Recognition of a Sphingomonas head-tail adaptor protein by a nanobody

A surface that mixes hydrocarbon, charge and bare backbone poses a problem of desolvation. Covering its nonpolar groups is favorable, but polar groups that lose their water generally need new partners. The head-tail adaptor protein from Sphingomonas presents such a surface, where strands bearing aromatic and charged side chains adjoin a glycine-rich loop and a helix. All structures and outcomes here are computed predictions, and none comes from an assay.

Target sequence, possibly one domain of the protein: MARASLATRLRERVVIQRNDRTKSGTGFVSKWVDVAPVFAEVLPIKGGGEAFAQGIQRQTEFFRVTLRFRSDVTPQHRLIWKKRGGVDQALDIRTCADPDNRGEALLIHAETGVPA

Starting nanobody sequence: QVQLQESGGGSVQAGGSLTLSCAASGYDLGFAIIGWFRQAPGKENEGVAAIWLGSGITTYADSVKGRFTISRDNAKDTVYLRMNSLKPEDTAIYYCASLNFDLRPLDVDLYWGQGTQVTVSS

Residues are numbered sequentially along each chain, without an antibody numbering scheme. In the starting model, the binder's Ile33, Phe37 and Leu99 gather around target Phe52. Its Trp52, in CDR2, lies across target Phe62, Arg94, Thr95 and His109, while CDR3 reaches target Ile45 and Arg64. Each trial mutates the binder and is ranked for predicted binding against the reference, the best design up to that point.

The first trial pairs S55N in CDR2 with L106D in CDR3 and ranks far worse. In the reference, Ser55 hydrogen-bonds to the backbone of target Arg94, and Leu106 rests against target Leu43, Ile45 and Arg64. The variant has no reliable pose, so neither its contacts nor the responsible mutation can be identified.

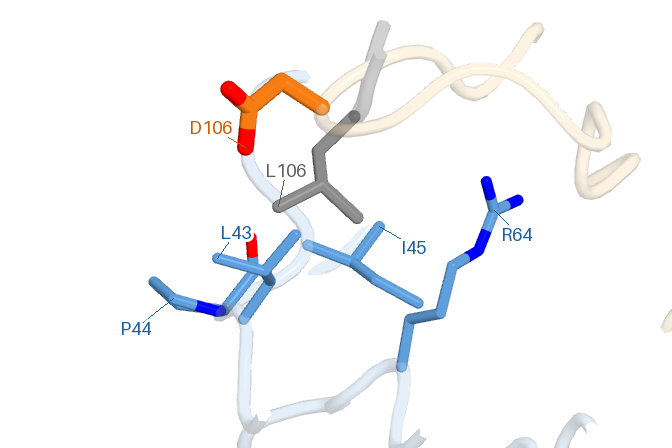
L106D beside target Leu43, Ile45 and Arg64, with the old side chain gray, the new one orange and target residues blue. In every panel, a dashed line is a polar contact in that particular model; the discussion ignores those that don't recur across predictions.

P105T with D107Y, both in CDR3, ranks about level with the reference. Threonine only grazes target Arg64, as proline did. Tyr107 finds target Lys46, where aspartate had no lasting partner, but the binder's Arg104 loses its backbone hydrogen bond to Arg64. Gain and loss may cancel.

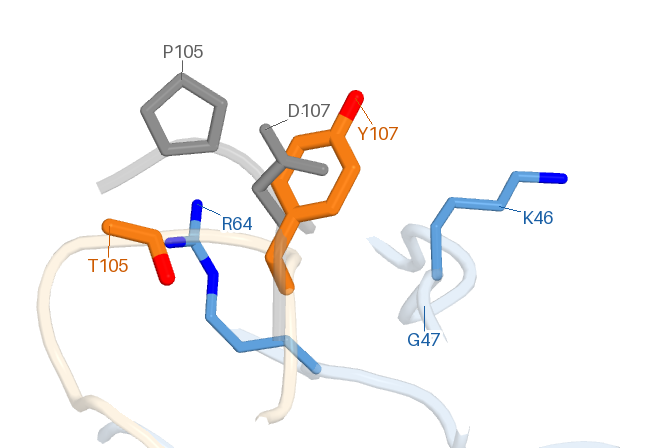
D107Y and P105T with target Lys46, Gly47 and Arg64.

A trial of I33K, S55K and I57P ranks worse. Lys33, in CDR1, gains a hydrogen bond to target Gln57 and a salt bridge with target Glu111, but touches only Phe52 of the two target rings that isoleucine met. Lys55 gives up the bond to target Arg94 for contact with Pro75 and Gln76, and Pro57 largely withdraws from Arg94. The new polar pairings perhaps fail to repay the lost packing and the cost of burying charge.

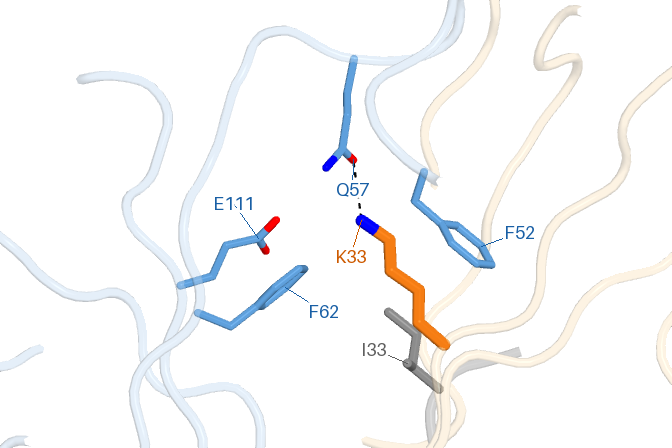
I33K among target Phe52, Gln57, Phe62 and Glu111.

Combining I57P with F101Y ranks far worse and leaves the placement of the binder uncertain. Ile57 had leaned on target Arg94, and Phe101 on target Ile45, Phe62 and His109. Proline could distort CDR2, or the added hydroxyl could be poorly accommodated in a largely nonpolar setting.

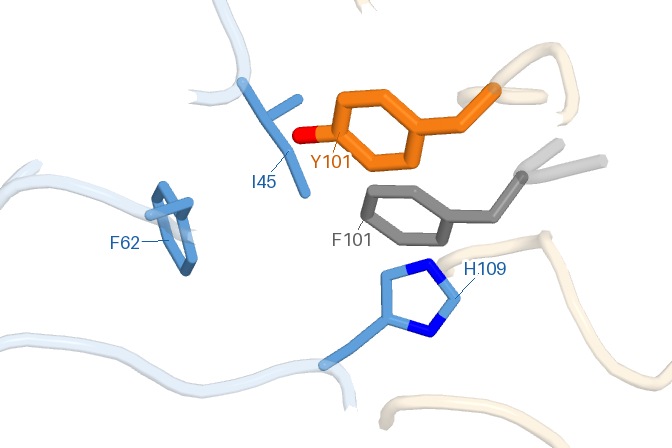
F101Y with target Ile45, Phe62 and His109.

F31Y, S55N and L106D together rank far worse. Tyr31, in CDR1, leaves target Ala97 and His109 and just brushes Thr95. Asn55 lacks serine's hydrogen bond, and Asp106 exchanges leucine's packing for a backbone hydrogen bond to target Arg64. Contacts loosen in all three loops, and no one mutation can be singled out.

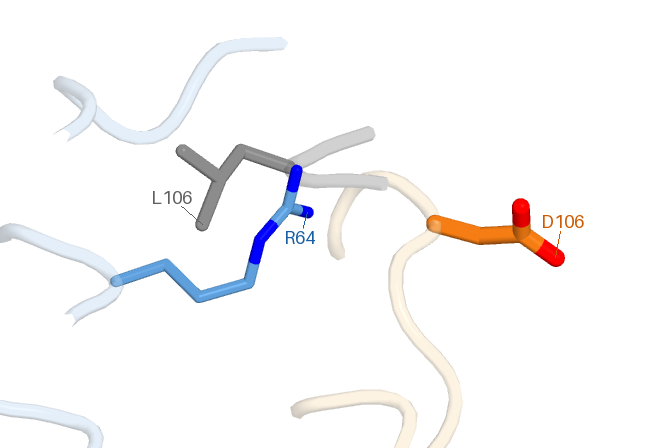
L106D near target Arg64, with the old binder laid onto the new pose.

The combination of I33L, P105T and L106D ranks better and becomes the reference. Leu33 preserves the packing on target Phe52 and Phe62. Asp106 now pairs backbone to backbone with target Lys46, while the backbones of the binder's Thr105 and Asp102 bond to target Arg64. CDR3 appears to settle into a more fully hydrogen-bonded arrangement, though the credit belongs to the set. Aspartate is evidently acceptable at 106, which turns suspicion for its earlier setbacks toward S55N.

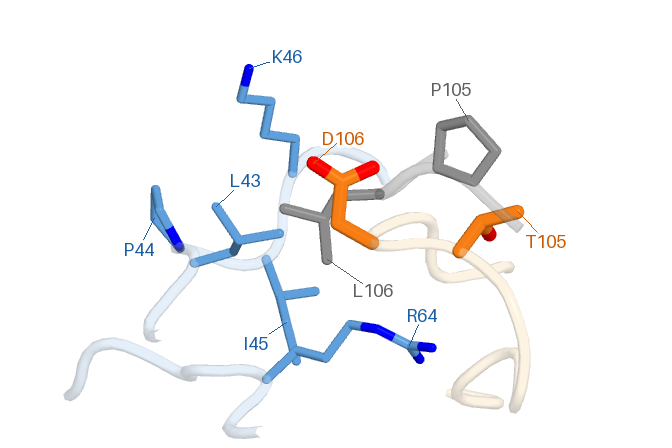
L106D and P105T with target Leu43, Ile45, Lys46 and Arg64.

I57V makes little difference to the ranking and is not retained. Valine lies against target Arg94 as isoleucine does, so the extra carbon seems dispensable.

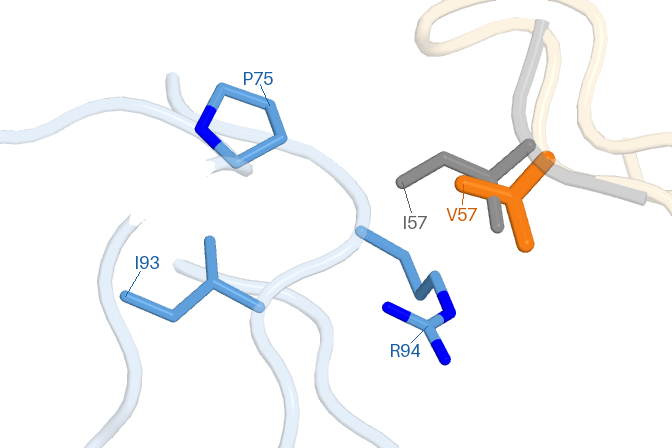
I57V near target Pro75, Ile93 and Arg94.

With F31I, L99T and L103F, the design ranks worse. Ile31 shifts from target Thr95 and Ala97 to His109. Phe103 keeps its backbone bond to target Arg64 but packs against Arg64 and His109 instead of Leu107. The smaller, more polar Thr99 no longer reaches target Phe62, and this thinner cover over an aromatic ring is one plausible cost.

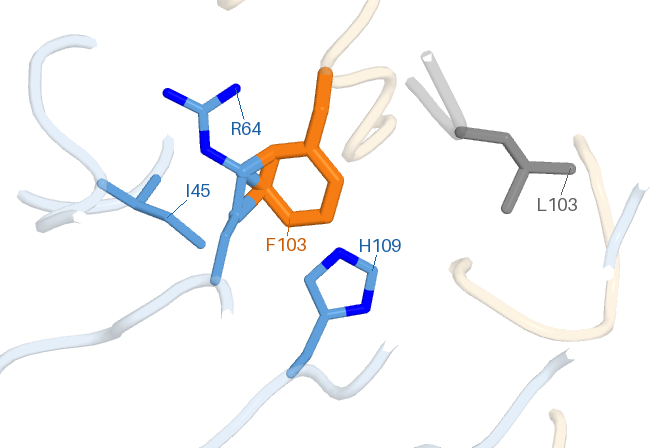
L103F with target Ile45, Arg64 and His109, the old binder laid onto the new pose.

The CDR3 mutations F101Y, V108L and L110I rank far worse. Tyr101 abandons target Ile45 and Phe62, touching Leu107 and His109. Leu108 loses valine's backbone pairing with target Lys46, and although Ile110 adds contact with target Phe52, the binder's Asp102 and Leu103 both release target Arg64. The loop seems to have slipped out of register.

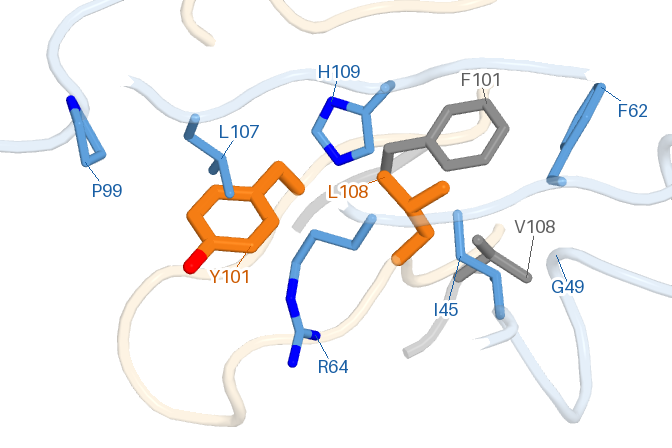
F101Y and V108L with target Ile45, Phe62, Arg64, Leu107 and His109.

S55R with D106K also ranks far worse, and no dependable pose emerges. Ser55 had sat by target Pro75 and Arg94, and Asp106 by target Lys46. Both mutations bring positive charge toward basic residues, so repulsion is a reasonable but untested explanation.

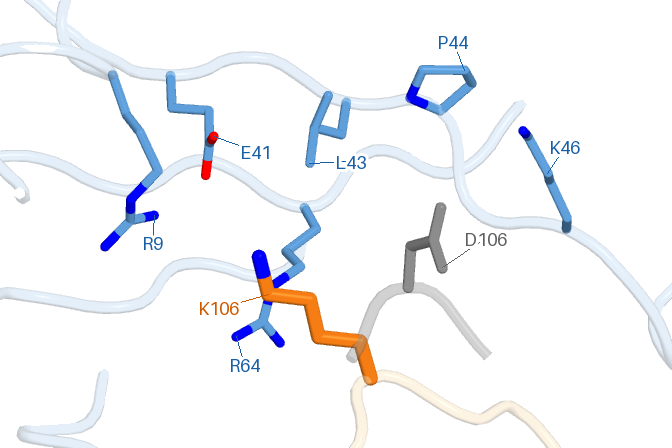
D106K near target Leu43, Lys46 and Arg64, with the variant laid onto the earlier design's pose.

R104Y leaves the ranking essentially unchanged, and the reference stands. Arginine scarcely meets target Arg64, whereas tyrosine hydrogen-bonds to target Asp100. The binder's Leu103 meanwhile loses target Leu107, which may offset the new bond.

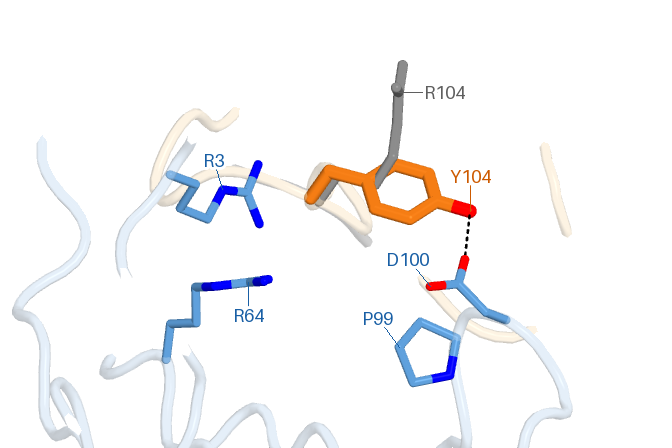
R104Y with target Arg3, Arg64, Pro99 and Asp100.

The single mutation W52Y ranks far worse. Tryptophan spans target Phe62, Arg94 and Thr95 in the reference, and with tyrosine the complex has no trustworthy pose. The broad indole probably covers this strand surface in a way that a single ring cannot.

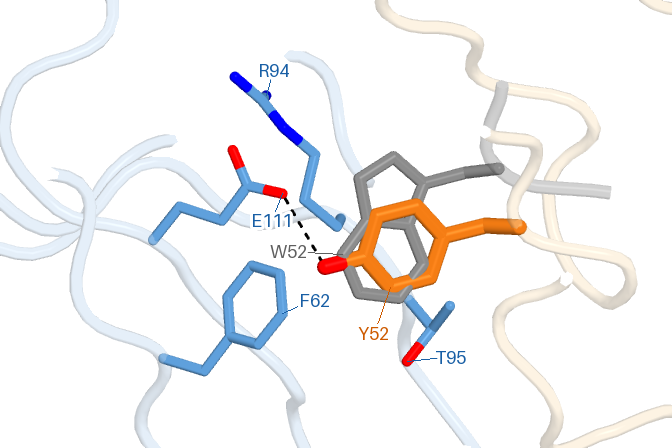
W52Y with target Phe62, Arg94, Thr95 and Glu111.

D106G and D107Q together rank worse. Gly106 loses the backbone pairing with target Lys46, and Gln107 lacks even aspartate's faint contact with it. The binder's Phe101 also parts from target Phe62, and its Asp102 from target Arg64. Glycine's flexibility, or the removal of two negative charges near a lysine, may unsettle the loop.

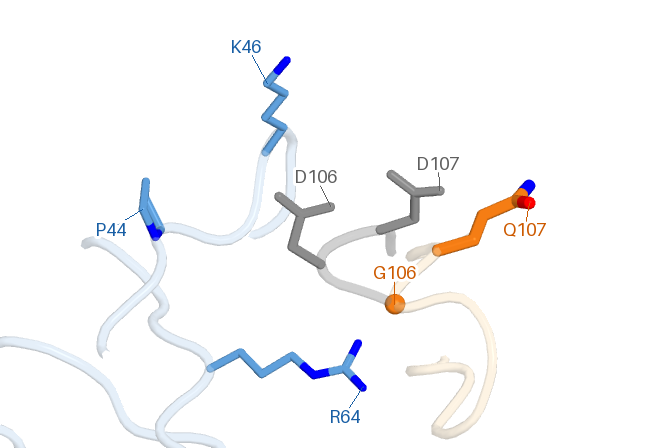
D106G and D107Q near target Pro44, Lys46 and Arg64.

Tried alone, V108L ranks worse. Valine touches target Ile45, Gly47 and Gly48 and pairs with the Lys46 backbone, but leucine keeps only Ile45. The binder's Asp102 again loses target Arg64. A longer side chain probably holds the two backbones apart.

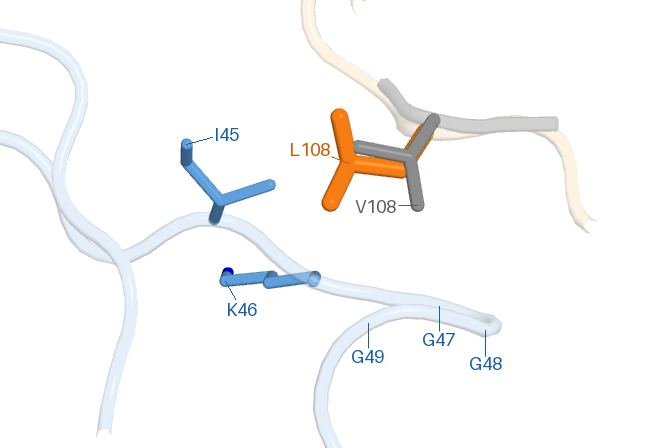
V108L beside the target loop from Ile45 to Gly49.

F31Y with D102S ranks better, and both mutations pass into the reference. Tyr31 rests on target Thr95 and Ala97 just as phenylalanine did. The backbone of Ser102 bonds to target His109, where that of aspartate bonded to Arg64, and the binder's Ser55 loses its bond to target Arg94. These exchanges do not clearly explain the gain or show which mutation supplies it.

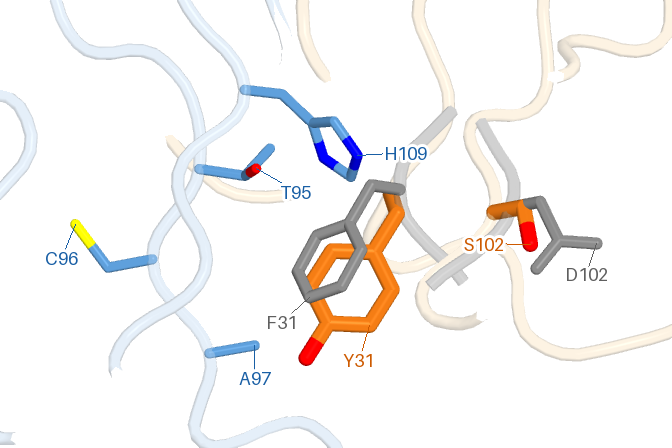
F31Y and D102S with target Thr95, Ala97 and His109.

S55E ranks worse. Glutamate touches target Pro75 as serine does and makes no salt bridge with the nearby Arg94, so the contacts reveal little. Since asparagine, lysine and arginine here also accompanied worse rankings, a preference for a small side chain is a likelier reason than the sign of the charge.

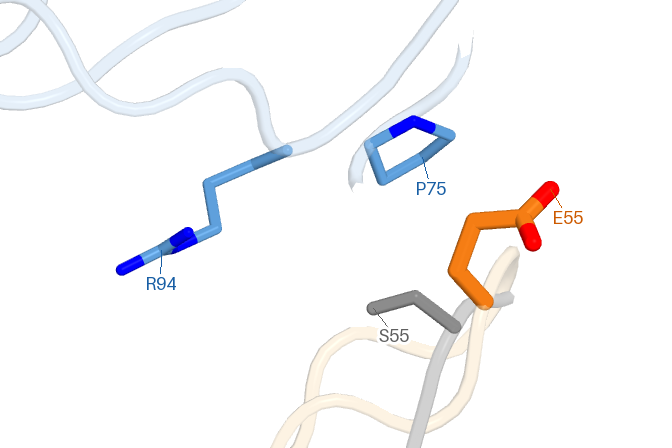
S55E near target Pro75 and Arg94.

V108A ranks better and is carried forward. Valine in the current reference packs against target Ile45 and Gly47, and alanine trades that packing for a backbone hydrogen bond with Lys46. The binder's Asp106 gains contact with target Leu43 and Lys46, and its Phe37 with target Ala51, although a few contacts around the target's Phe52 to Gln57 stretch disappear. As the result with leucine suggested, less bulk seems to let the backbones approach.

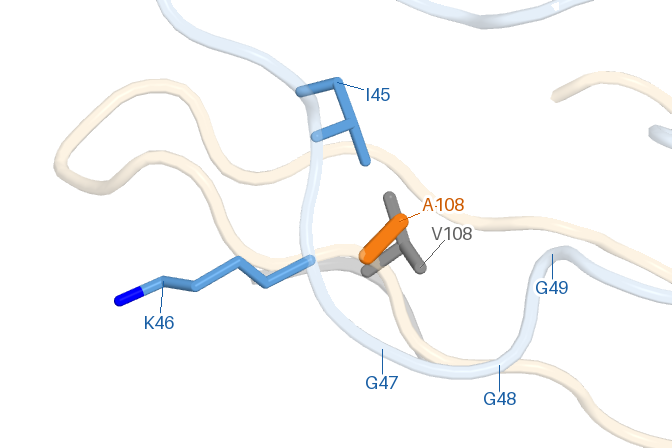
V108A beside target Ile45, Lys46, Gly47 and Gly48.

This design is the best overall. It carries F31Y, I33L, D102S, P105T, L106D and V108A, ranks far better than the start, and has a confidently predicted interface.

Final nanobody sequence: QVQLQESGGGSVQAGGSLTLSCAASGYDLGYALIGWFRQAPGKENEGVAAIWLGSGITTYADSVKGRFTISRDNAKDTVYLRMNSLKPEDTAIYYCASLNFSLRTDDADLYWGQGTQVTVSS

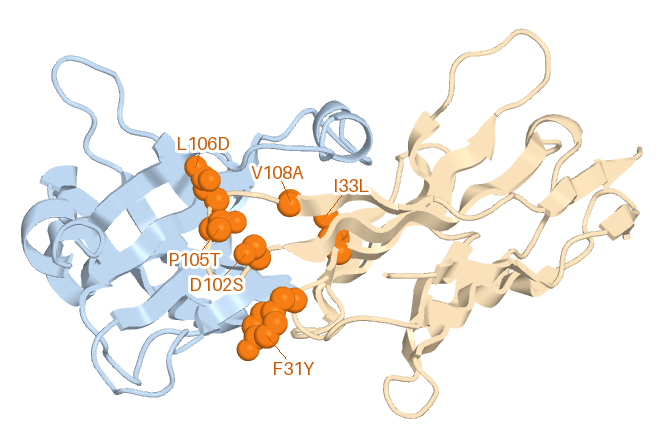
The final complex, with the target pale blue, the binder pale orange and side chains that differ from the start as orange spheres.

The predictions favor a nonpolar center bordered by backbone hydrogen bonds. The binder's Leu33, Phe37, Leu99 and Phe101 cover the target patch formed by Phe52, Phe62 and Ile45, and its Trp52 supplies a large aromatic face against target Phe62, Arg94 and Thr95. Either ring tried at binder position 31 can rest on target Thr95 and Ala97. In CDR3, the backbones of Ser102, Leu103 and Thr105 bond to target Arg64. Those of Asp106 and Ala108 pair with target Lys46, which also forms a salt bridge with Asp106.

Small side chains are favored at binder positions 55 and 108, while 57 accepts valine and 104 tyrosine. The single mutations argue against tyrosine at 52, glutamate at 55 and leucine at 108. More tentatively, because they were tried only in combinations, the predictions also disfavor lysine at 33, proline at 57, threonine at 99, tyrosine at 101, and lysine or glycine at 106.